User: The target is the cobalamin biosynthesis protein CbiX, from the Nitrospinae/Tectomicrobia group: MPKTKLAVLLLGHGSQAASANEAMHRVEADLRGRHPGWIVESAFLEINRPSIPEGIEICAGWGAERIVLLPYFLHLGNHVAQDLPRLMAEGQARHPGIEIILGPHLGYHPKLAEIVQERLDEALEGVPARA

The starting minibinder, 94 residues long, is: MKYKNVSKKDLKELLKLAEKAVKLAKEKGLLDKEKKKAVKKQIKKIKKALKSGGSIEDIVLFLAALFVFVIREMEDNKEAKRLYKKFEKIVDEQ

Where do they meet?

Model: All structures and outcomes here are predicted, not measured. The binder's third helix lies along target Pro53, Glu54, Glu57, Ile58 and Trp62. Around it, binder Lys45, Arg72 and Asp92 form salt bridges with target Glu57, Glu41 and Arg49, respectively. Each variant mutates the incumbent, the best binder so far.

User: Is alanine 65 to phenylalanine predicted to bind better, worse or the same as the start?

Model: Worse. In helix 3, Ala65 sits against target Glu54 and Glu57. The ring instead meets target Ile58, Gly61 and Trp62, and the binder shifts, suggesting too little room.

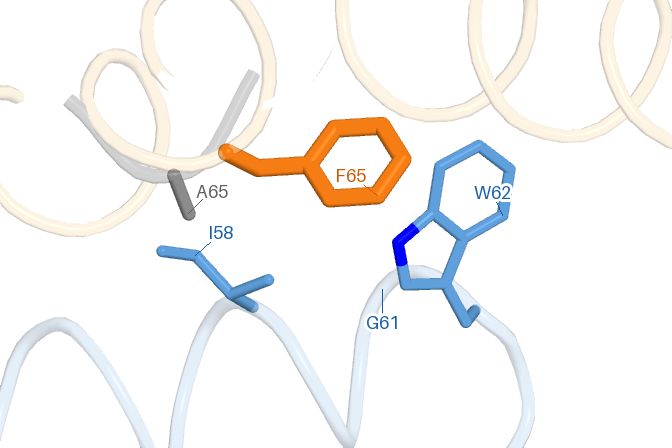
Alanine 65 (gray, old binder overlaid on the new pose) to phenylalanine (orange), with target Ile58, Gly61 and Trp62 (blue). These views use one predicted model apiece and draw its polar contacts as dashes; the text counts only contacts that most of the models share.

User: Does leucine 61 to phenylalanine make a stronger or weaker predicted binder?

Model: A weaker one. Both side chains touch target Pro53, Glu54, Glu57 and Arg94, but binder Phe69 loses target Trp62 and binder Asp92 loses its salt bridge. The ring may unsettle helix 3.

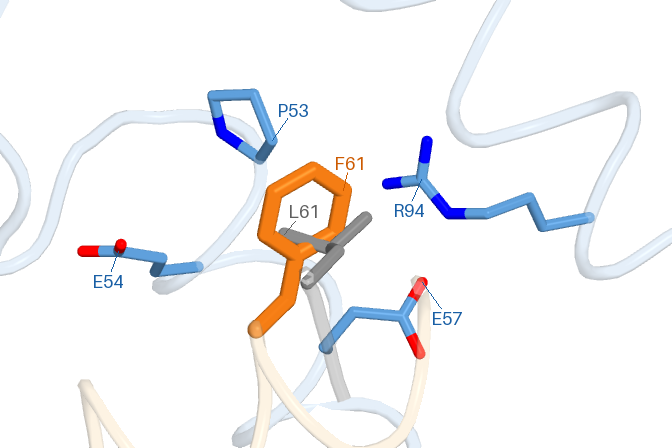
Leucine 61 to phenylalanine, with target Pro53, Glu54, Glu57 and Arg94.

User: Is glycine 54 to glutamate a help, a hindrance or neither for modelled binding?

Model: A help, and it carries forward. Neither residue keeps contact with the target, though binder Lys41 gains a hydrogen bond to the backbone of target Ala60. Replacing flexible glycine may steady this loop.

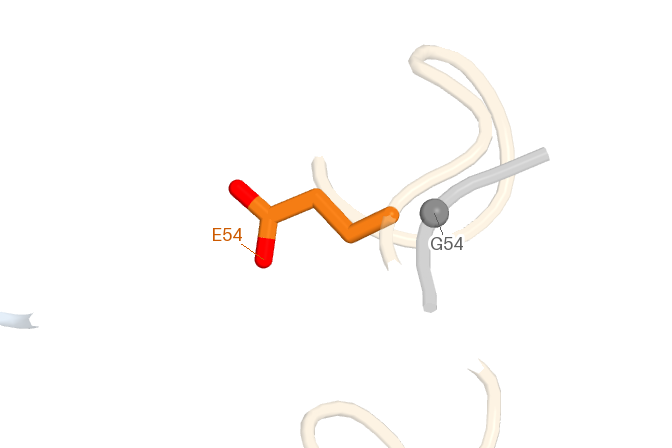
Glycine 54 to glutamate, with no target residue near enough to draw.

User: Is phenylalanine 69 to methionine, with isoleucine 71 to glycine, predicted to be better, worse or the same?

Model: About the same, so the incumbent stays. Position 69 remains hydrophobic and keeps target Trp62, trading target Ile58 for Gly61, while binder Ala65 and Val68 pick up that isoleucine. Position 71 has no steady target contact either way.

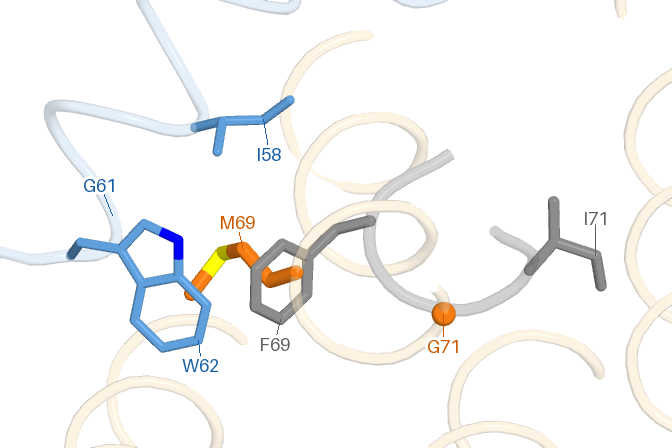
Phenylalanine 69 to methionine and isoleucine 71 to glycine, with target Ile58, Gly61 and Trp62.

User: Take alanine 38 to lysine, aspartate 58 to glutamate, leucine 61 to valine and aspartate 92 to asparagine. Is expected binding stronger or weaker?

Model: Far weaker, and the binder cannot be placed reliably. The mutations alter Ala38 beside target Trp62, shorten the well-packed Leu61 and remove the charge paired with target Arg49. Any could contribute.

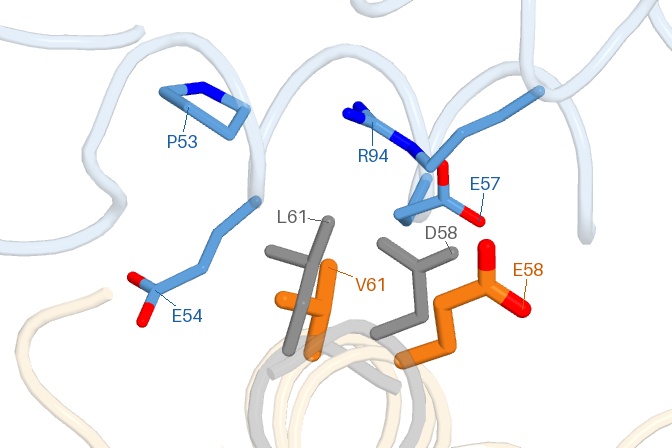
Leucine 61 to valine and aspartate 58 to glutamate, with target Pro53, Glu54, Glu57 and Arg94.

User: What is the predicted verdict on glutamate 34 and lysine 41 to glutamine, alanine 64 to glycine and phenylalanine 69 to asparagine?

Model: A hindrance. Gln34 settles against target Trp62, but polar Asn69 leaves it, Gly64 only grazes target Glu54, and Gln41 lacks the backbone hydrogen bond. Binder Tyr3 and Asp92 also lose their polar links. Thinner hydrophobic packing may be partly responsible.

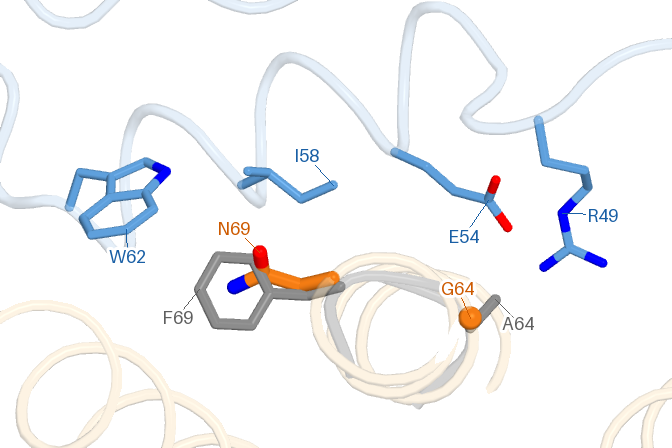
Phenylalanine 69 to asparagine and alanine 64 to glycine, with target Arg49, Glu54, Ile58 and Trp62.

User: Is the prediction better, worse or the same for methionine 1 to phenylalanine, leucine 61 to tyrosine, alanine 65 to lysine and aspartate 92 to tryptophan?

Model: Far worse, with no dependable arrangement to inspect. Larger residues at 61 and 65 plausibly crowd target Glu54 and Glu57, and tryptophan cannot keep the salt bridge to target Arg49.

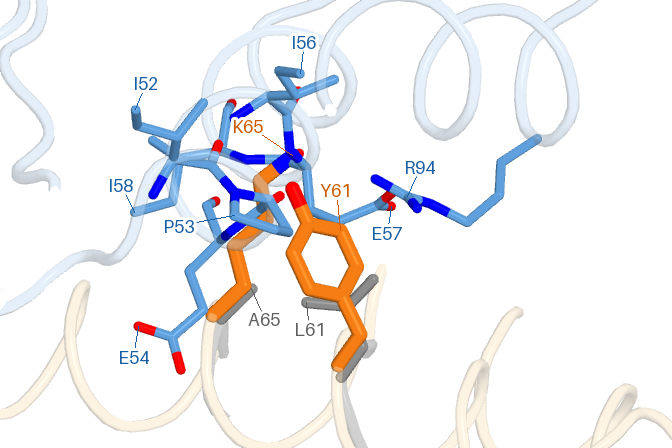
Leucine 61 to tyrosine and alanine 65 to lysine, overlaid on the earlier pose near target Pro53, Glu54, Glu57 and Ile58.

User: Does lysine 35 to glutamine give a stronger or weaker modelled binder?

Model: A weaker one. Both residues reach target Trp62 from helix 2. Binder Lys41 loses its hydrogen bond, but so does the Met69 variant that ties, so the contacts leave this unexplained.

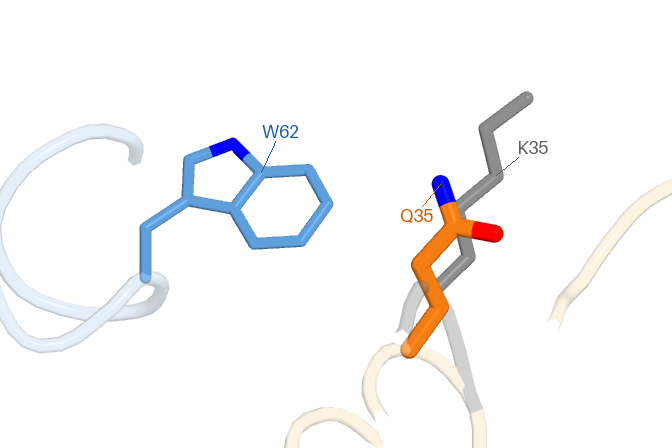
Lysine 35 to glutamine, with target Trp62.

User: Do serine 52 to lysine and phenylalanine 69 to methionine help or hinder predicted binding?

Model: They help, and both carry forward. Met69 again trades target Ile58 for Gly61 while keeping Trp62. Binder Gln42 gains a hydrogen bond to target Glu57, and binder Asp58 a salt bridge to target Arg94. Position 52 makes no lasting target contact, but neither mutation is tested alone, so credit stays with the pair.

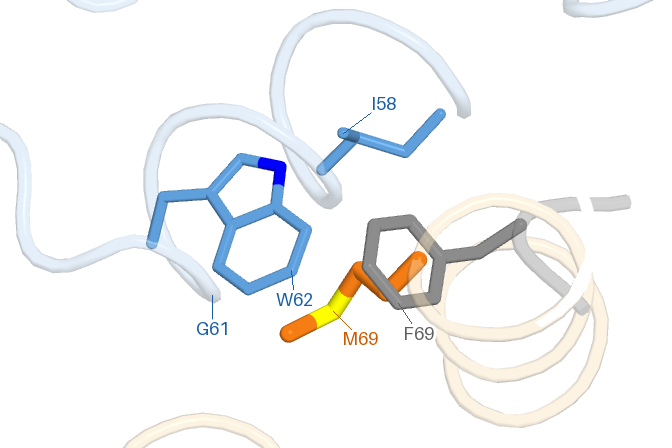
Phenylalanine 69 to methionine, with target Ile58, Gly61 and Trp62.

User: Is alanine 65 to phenylalanine, with valine 68 to tryptophan, computed to be better, worse or the same?

Model: Far worse. Phe65 adds target Gly61 and Trp62, and Trp68 adds target Pro50, yet binder Gln42 and Asp58 lose their new links and Met69 loses target Gly61. The rings may wedge the surfaces apart.

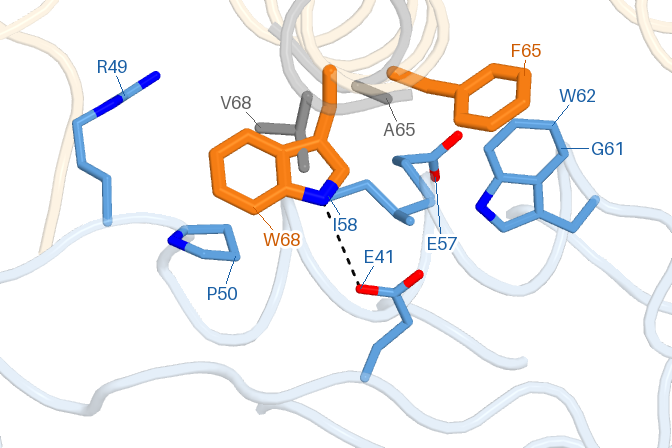
Alanine 65 to phenylalanine and valine 68 to tryptophan, with target Pro50, Glu57, Ile58, Gly61 and Trp62.

User: Is the leucine 61 to isoleucine variant a stronger or weaker binder?

Model: Neither; it is predicted to bind about equally and is not kept. Isoleucine loses target Arg94 but retains Pro53, Glu54 and Glu57, so similar hydrophobic bulk seems sufficient.

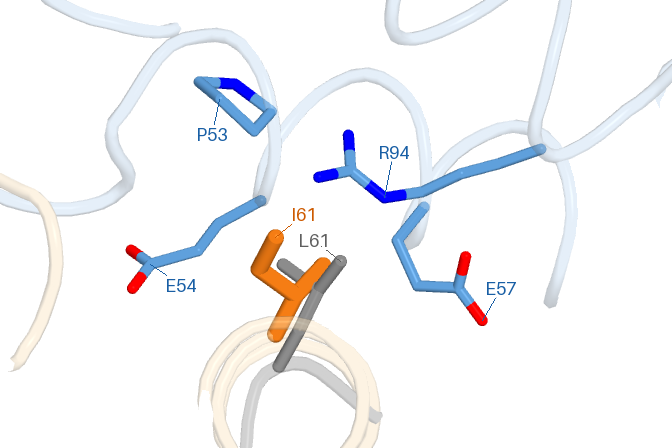
Leucine 61 to isoleucine, with target Pro53, Glu54, Glu57 and Arg94.

User: What is the modelled verdict on valine 68 to phenylalanine with methionine 69 to tyrosine?

Model: A hindrance. Position 68 moves from target Ile58 to Arg49 and Glu54, while Tyr69 trades target Gly61 for Ile58. Binder Gln42, Lys45 and Asp58 lose their polar partners, perhaps because rigid rings reseat the helix.

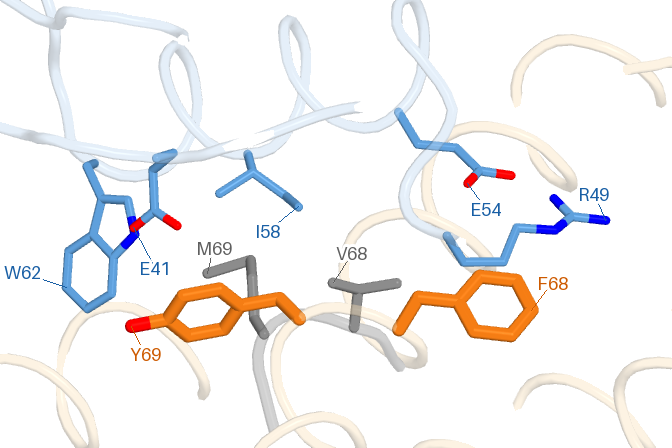
Valine 68 to phenylalanine and methionine 69 to tyrosine, old binder overlaid on the new pose, with target Arg49, Glu54, Ile58 and Trp62.

User: Is phenylalanine 62 to aspartate, with methionine 69 to valine, predicted to be better, worse or the same?

Model: Far worse. Asp62 pairs with target Arg94 but replaces packing against target Glu57 with a like charge, and binder Gln42 and Lys45 lose that glutamate. Repulsion is a plausible cause, though the shorter Val69 also gives up target Gly61.

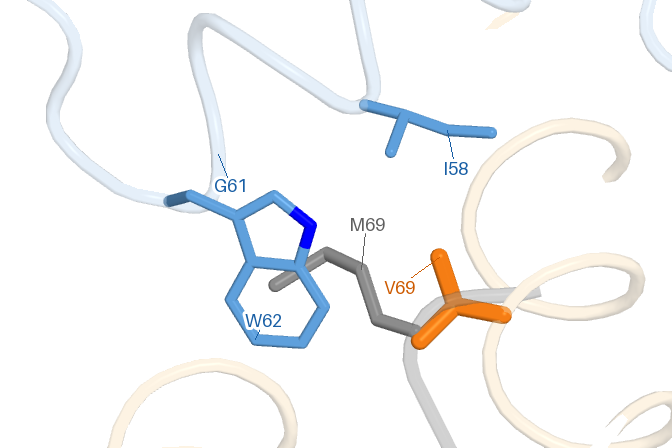
Methionine 69 to valine, with target Ile58, Gly61 and Trp62.

User: Take aspartate 32 to threonine, leucine 61 to isoleucine, phenylalanine 62 to lysine and valine 68 to methionine. Is expected binding stronger or weaker?

Model: Stronger, and all four carry forward. Flexible Met68 keeps target Ile58 and adds Arg49 and Pro50. Lys62 lies against target Glu57, where positive charge should suit, and the binder's own Glu57 pairs with target Arg94. Thr32 has no steady target contact and Ile61 alone ties, so Lys62 and Met68 are likely contributors, though neither is isolated.

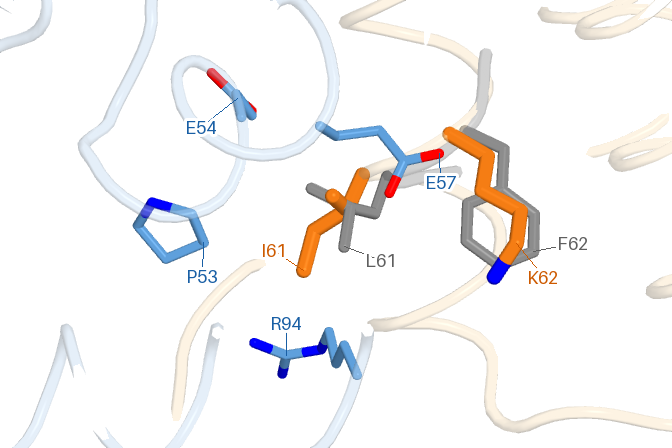
Leucine 61 to isoleucine and phenylalanine 62 to lysine, with target Pro53, Glu54, Glu57 and Arg94.

User: Do tyrosine 3 to tryptophan and isoleucine 61 to glutamine help or hinder computed binding?

Model: They hinder it greatly. Trp3 loses tyrosine's hydrogen bond to target Glu54. Gln61 still touches target Pro53 and Glu57 but is polar, probably a poorer fit, and binder Gln42 and Lys45 both lose target Glu57.

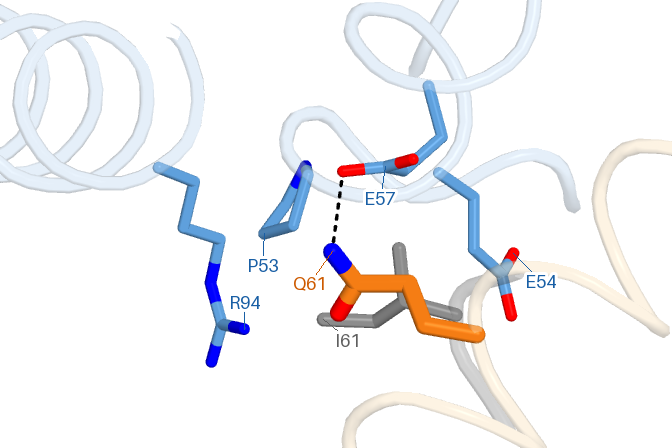
Isoleucine 61 to glutamine, with target Pro53, Glu54, Glu57 and Arg94.

User: Is the prediction better, worse or the same for lysine 2 to threonine, lysine 35 to arginine, glutamate 88 to tyrosine and aspartate 92 to leucine?

Model: About the same, so the incumbent stays. Thr2 gives up only a glancing contact, and Arg35 keeps target Trp62. Tyr88 rests against target Arg49, possibly offsetting the salt bridge lost at 92.

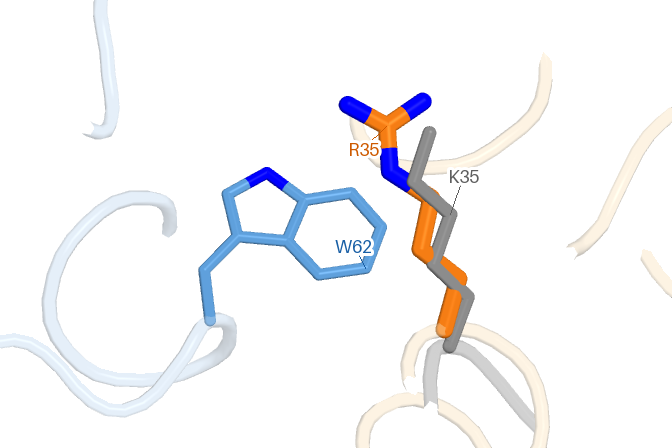
Lysine 35 to arginine, with target Trp62.

User: Which design is best overall?

Model: The binder carrying Thr32, Lys52, Glu54, Ile61, Lys62, Met68 and Met69, whose interface is confidently modelled and whose predicted binding is far better than the start's: MKYKNVSKKDLKELLKLAEKAVKLAKEKGLLTKEKKKAVKKQIKKIKKALKKGESIEDIVIKLAALFMMVIREMEDNKEAKRLYKKFEKIVDEQ

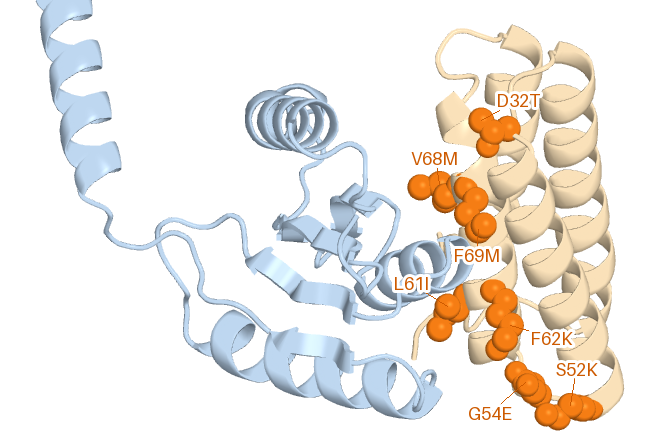
The final complex, target pale blue and binder pale orange, with mutated side chains as orange spheres.

User: What does this target want from a binder?

Model: The predictions favor a third helix with leucine or isoleucine at 61 against target Pro53, small alanines at 64 and 65, and flexible methionines at 68 and 69 covering target Pro50, Ile58 and Trp62. They also favor polar partners around it: binder Gln42, Lys45 and Lys62 at target Glu57, binder Tyr3 at target Glu54, and acidic residues near target Arg94. At 35, beside target Trp62, lysine or perhaps arginine suits better than glutamine.

They disfavor rings at 61 and 65. Less certainly, because these mutations come in groups, they also disfavor rings at 68, polar residues at 61 or 69, and negative charge at 62.